Side-chain swaps in a minibinder for a Colletotrichum C6 finger protein

The starting design is a 63-residue minibinder that lays two helices against a largely helical surface of a C6 finger domain-containing protein from the Colletotrichum spaethianum species complex. All structures and changes in binding described here are computed, not measured.

Target sequence: MAATSSATHVQSPSEQIPRPSDSRYTEELSQQLQAWSDLIPGSVRPDFDAGNASEHDAIILLRFHAAGDIIFRPTLISVLRRSALEPCDAESIDKATRCLHHCRAYLSIVELRAQAPHASLEITLHSALAAILLLTRAALSSWLCEKREVEGIELLQEQTIHLLRKWAFTGSSIEAMLNVALSIREKYNLLK

Starting binder: MRRRRRSSSEVREWEKRFNRLLKKIVKYHKRARKENGDDDSSEGVILDYLFELFYFFFLESFR

Co-folded model of the target and the binder:
């Protein structure tokens, strides 16, 4: 029973942090992220067309999508917890879908960036694992399973597993990530 | 030719703006996770770990 949730006011005039379900704050953060993206200096502006992602362009796109994911992730998780019998309002579904969009875009960029070793490979693969976890959970959700963002989830799982396996040397942290990804696929196959 | 010293300074200021924004996003996310009870689930723990690695990569990896 979620009675009296978030009704308490905390007086913190100089550093007030809006409540997690405050839809206006997530929109404000998203607008600030978009403004940051719009202000990209011309010398470093990424080409948002697919297939033209230099190393620098990929880092910028990864930052943008990772930040977008994090902004909307609490809303996505809230929707994922809902059963088919617990209605979600359209605004929550929209924000959850925006999170999924960022996750999917992140995976496409990771596929391009993780073909050769580089200093940020491990962190990039960790974020890919987070993205495939969220997308897989959404593919099982009554509210999100029909979204374009989760189309072809089994292929996305295989692509992510293949990429992790490429770098999963015995005893490495990436090997642990691979084992998690395999568990995600197994659980998906049991529940689909 | 596109070799400009001025663009390096613009890039640094632009990156500082991202870092400030990212701190706001992280603070919101941590509060939202706690208020939603997500810190008690195994998925929440995994996502928090991956989020912290991402955060440190984009704020500290270039020192």

The binder's first helix runs from the target's Pro41 and Trp36 past Leu29 to Pro74. Its second lies along the target's Ile70 and the stretch from Ile123 to Arg137. Each variant makes one swap in the running best, initially this design, and is compared with it.

1. What does isoleucine in place of Leu50 do? Predicted binding is about the same. Leucine rests on the target's His126, Leu129 and Ala130, whereas isoleucine finds no steady partner and the binder shifts. The contacts do not explain why this costs so little.

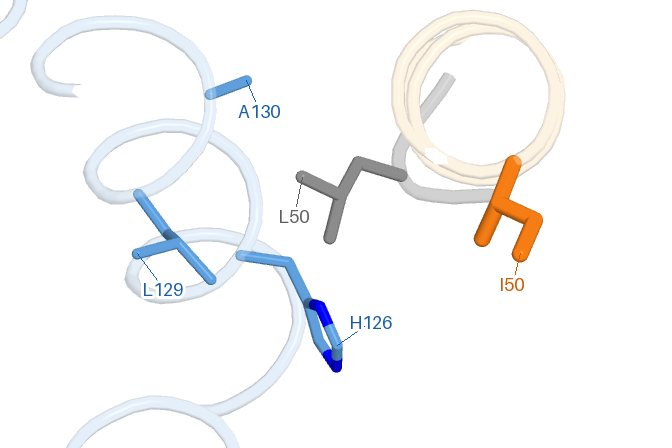
Isoleucine in place of Leu50 near the target's His126, Leu129 and Ala130, with the old side chain gray, the new one orange and target residues blue. The close-ups each come from a single predicted structure, whose polar contacts are dashed; the text follows the consensus of the predictions, so the two can differ.

2. How does threonine in place of Ser7 fare? The model sees little difference. This loop serine only grazes the target's Ser43 and threonine makes no lasting contact, so little seems to be at stake.

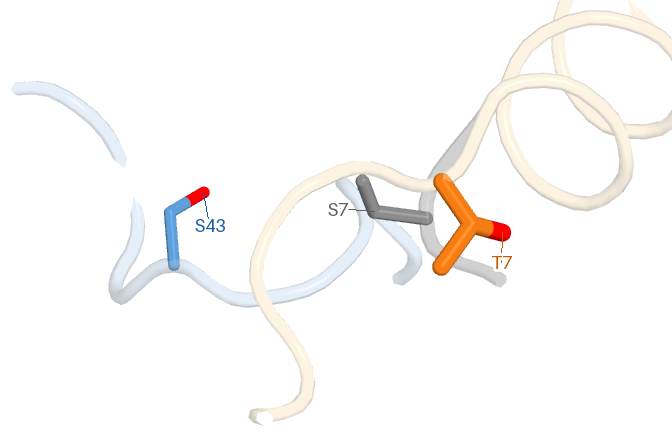
Threonine in place of Ser7, with the target's Ser43.

3. What happens with valine in place of Tyr28? The swap is predicted to weaken binding. In the first helix, tyrosine lies against the target's Pro20, Tyr25, Thr26, Leu29 and Pro74. With valine the model cannot place the binder reliably, perhaps because the short side chain leaves this patch uncovered.

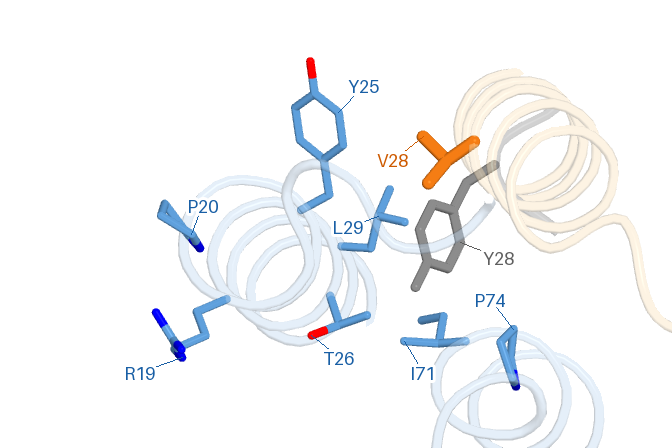
Valine in place of Tyr28, with the target's Tyr25, Thr26 and Leu29.

4. And leucine in place of Tyr28? This variant is also less likely to bind, by the model, and its placement is uncertain. Leucine is longer than valine, yet a branched hydrophobic group seems a poor substitute for the flat ring.

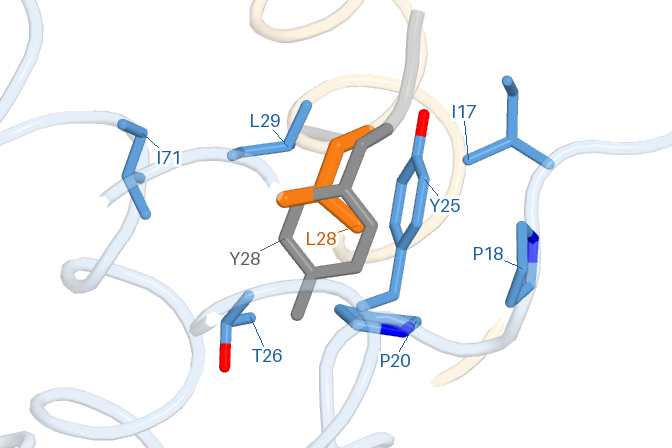
Leucine in place of Tyr28, with the target's Pro20, Tyr25 and Leu29.

5. What comes of aspartate in place of Glu43? Binding is predicted to stay roughly level. The shorter acid, in the second helix, stops packing against the target's Arg137 but keeps the salt bridge, suggesting that charge matters more than length.

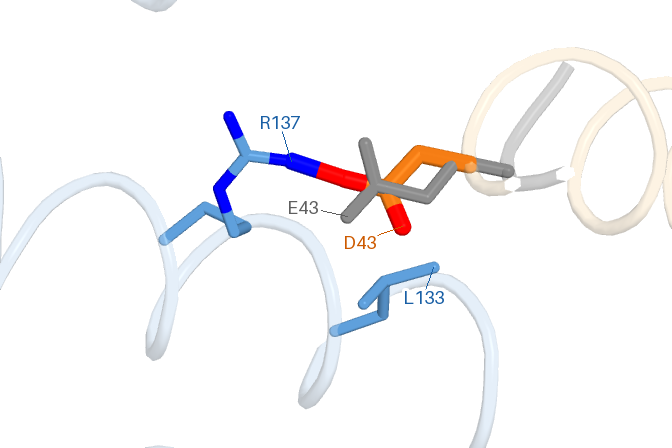
Aspartate in place of Glu43, with the target's Leu133 and Arg137.

6. What about glutamine in place of Tyr28? It is about as likely to bind, by the model. The binder shifts, and glutamine retains the target's Tyr25 and Leu29 from tyrosine's broader footprint. Its flat amide may mimic a ring better than valine or leucine can.

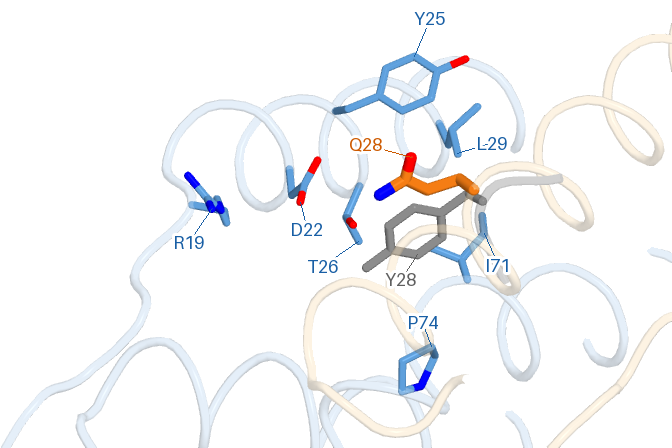
Glutamine in place of Tyr28, with the target's Asp22, Tyr25 and Leu29.

7. What does glutamate in place of Gly44 do? It is predicted to strengthen binding. Glycine has no steady contact, while glutamate forms a salt bridge from the second helix to the target's Arg81. That pairing probably helps, as may glutamate's greater preference for helices. This variant becomes the running best.

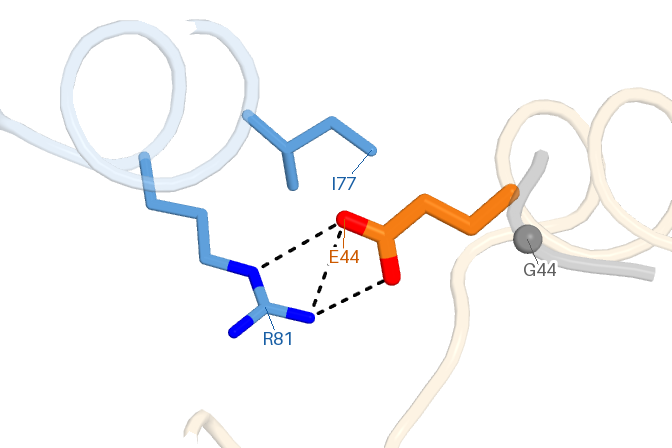
Glutamate in place of Gly44, with the target's Ile77 and Arg81.

8. How does valine in place of Phe18 turn out? The variant is far less likely to bind, by the model. The ring projects from the first helix against the target's Trp36, Arg63 and Ala67. Valine presumably leaves much of that space empty, and no dependable binding arrangement emerges.

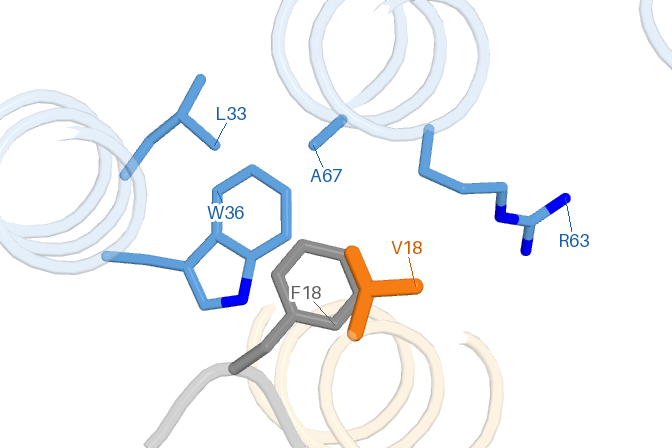
Valine in place of Phe18, with the target's Trp36, Arg63 and Ala67.

9. What follows from tyrosine in place of Leu21? Predicted binding weakens sharply. Leucine fits against the target's Gln32 and Leu33, but with tyrosine the binder's position becomes uncertain. The larger, hydroxyl-tipped ring may crowd this spot on the first helix.

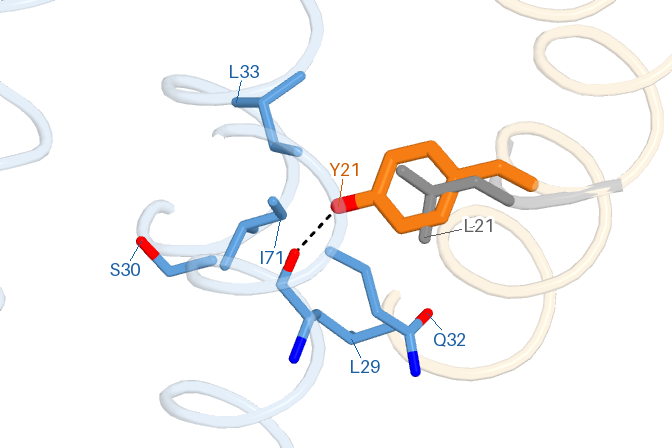
Tyrosine in place of Leu21, with the target's Leu29, Gln32 and Leu33.

10. What is the effect of asparagine in place of Val11? By the model, binding becomes less likely. Valine, early in the first helix, nestles against the target's loop residues Pro41 and Val44. Asparagine only brushes them, and the binder's Trp14 loses the target's Val44. A polar amide seems ill suited to these nonpolar partners.

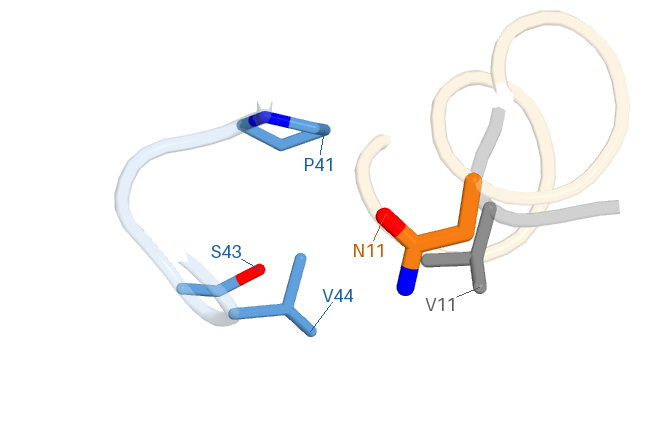
Asparagine in place of Val11, with the target's Pro41 and Val44.

11. How does phenylalanine in place of Glu35 compare? Predicted binding hardly moves. Late in the first helix, a salt bridge to the target's Arg19 gives way to packing against that arginine and Ile17, apparently an even trade.

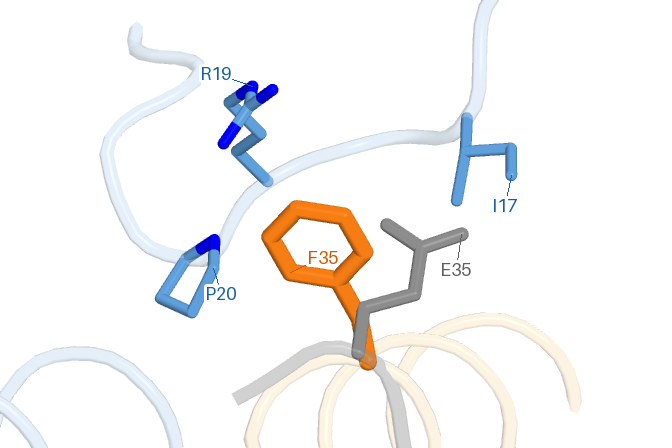
Phenylalanine in place of Glu35, with the target's Ile17 and Arg19.

12. What happens with aspartate in place of Leu47? The model expects weaker binding. Leucine joins the second helix to the target's Ala130, Leu133 and Leu134. Aspartate instead hydrogen-bonds to the target's His126 as the binder shifts, and backbone bonds to the target's Arg81 disappear. A charge is probably unwelcome on that hydrophobic patch.

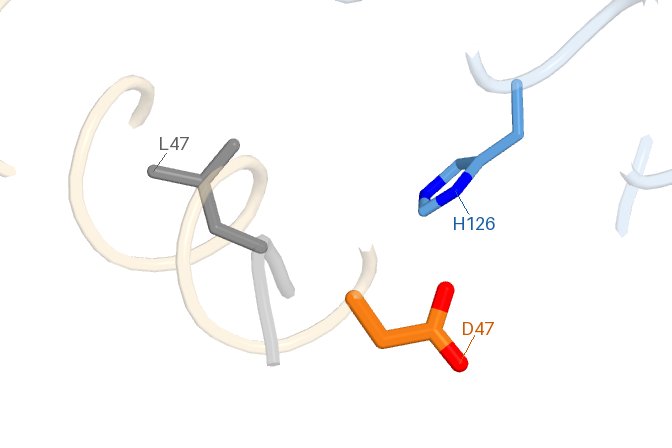
Aspartate in place of Leu47, with the target's His126 and the old binder overlaid on the new pose.

13. What about leucine in place of Phe54? This swap is predicted to weaken binding. Phenylalanine reaches from the second helix to the target's Ala66 and Ile70, while leucine holds no steady contact. The binder moves and loses salt bridges to the target's Arg81 and Lys187, suggesting that the ring helps seat the whole helix.

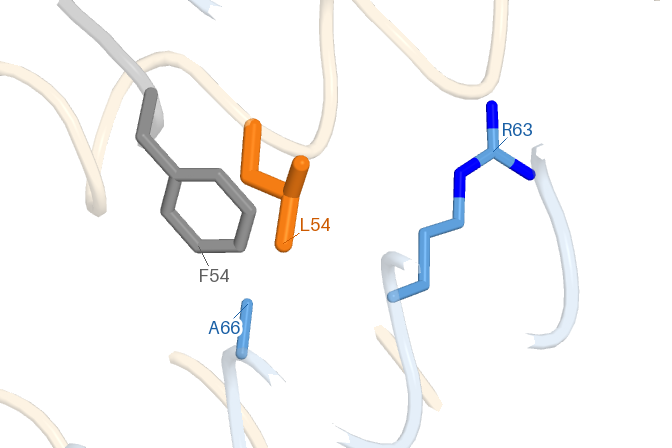
Leucine in place of Phe54, with the target's Arg63 and Ala66 and the old binder overlaid on the new pose.

14. What does phenylalanine in place of Tyr28 do? It leaves predicted binding essentially unchanged. The ring still covers the target's Tyr25, Thr26 and Leu29 and also touches Asp22, so the hydroxyl appears dispensable.

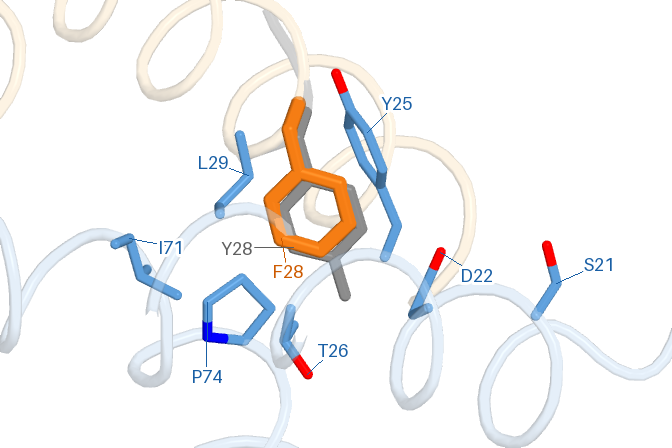
Phenylalanine in place of Tyr28, with the target's Asp22, Tyr25, Thr26 and Leu29.

15. How does leucine in place of Phe18 fare? It is predicted to weaken binding greatly. As with valine, the model finds no trustworthy placement. The site formed by the target's Trp36, Arg63 and Ala67 seems to need a ring's size or shape as well as hydrophobicity.

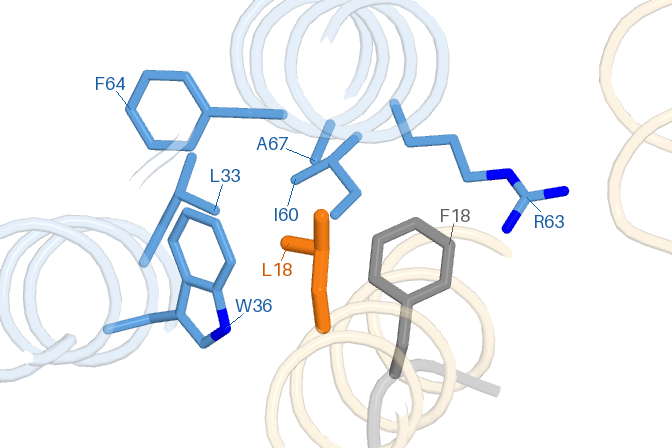
Leucine in place of Phe18, with the target's Trp36, Arg63 and Ala67.

16. What comes of glutamate in place of Lys27? The likelihood of binding stays much the same, by the model. In the running best this first-helix lysine has no steady partner, and glutamate finds none either, which may be why reversing the charge matters little.

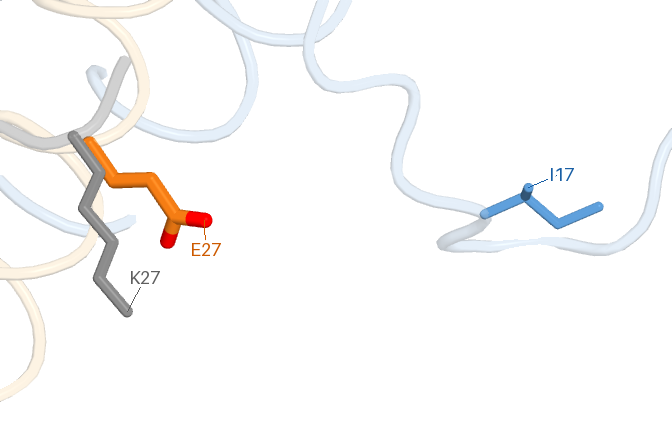
Glutamate in place of Lys27, with the target's Ile17.

17. What happens with glutamine in place of Phe58? The variant is far more likely to bind, by the model. Phenylalanine, late in the second helix, leans on the target's Arg63, which glutamine scarcely reaches. Elsewhere, the binder's His29 gains a hydrogen bond to the backbone of the target's Ile70 and packs against Arg73, while the binder's Glu44 meets the target's Ile77. Removing the ring may let the binder settle better, though the same His29 contacts brought no clear gain in variant 11. This becomes the running best.

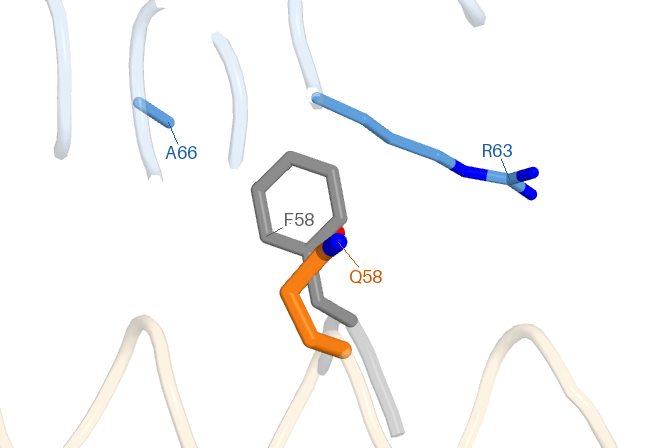
Glutamine in place of Phe58, with the target's Arg63 and Ala66.

18. What does leucine in place of Ile46 do? The model predicts stronger binding. Isoleucine presses on the target's Leu133 and Val180, which leucine only skims, but the binder's Leu47 gains a backbone hydrogen bond to the target's Arg73. That bond, or leucine's better fit to helical geometry, may outweigh the lighter packing. The swap is kept.

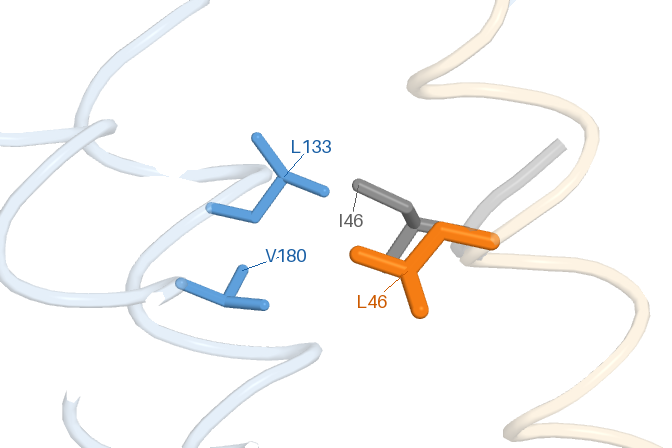
Leucine in place of Ile46, with the target's Leu133 and Val180.

The best design overall carries glutamate in place of Gly44, glutamine in place of Phe58 and leucine in place of Ile46. It is far more likely to bind than the starting design, by the model, and its interface is predicted with confidence.

Final binder: MRRRRRSSSEVREWEKRFNRLLKKIVKYHKRARKENGDDDSSEEVLLDYLFELFYFFQLESFR

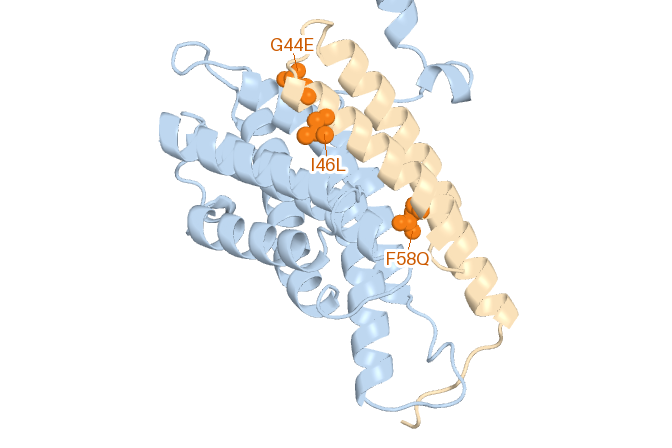
The final complex, with the target pale blue, the binder pale orange and side chains that differ from the start as orange spheres.

For this target, the predictions favor a hydrophobic core with acids at its edge. On the binder's first helix, that means nonpolar Val11 against the target's Pro41 and Val44, aromatic Phe18 against the target's Trp36, and Leu21 against the target's Leu33. Binder position 28 accepts tyrosine, phenylalanine or glutamine. The binder's Trp14, Ile25 and His29 also line the interface but were never varied.

On the second helix, the predictions favor Leu47 on the target's Ala130, Leu133 and Leu134, and Phe54 on the target's Ala66 and Ile70. They also favor acids at binder positions 43 and 44, facing the target's Arg137 and Arg81, along with lightly touching leucine at binder position 46 and glutamine at 58. In the binder, they argue against valine or leucine at 18 and 28, tyrosine at 21, asparagine at 11, aspartate at 47 and leucine at 54.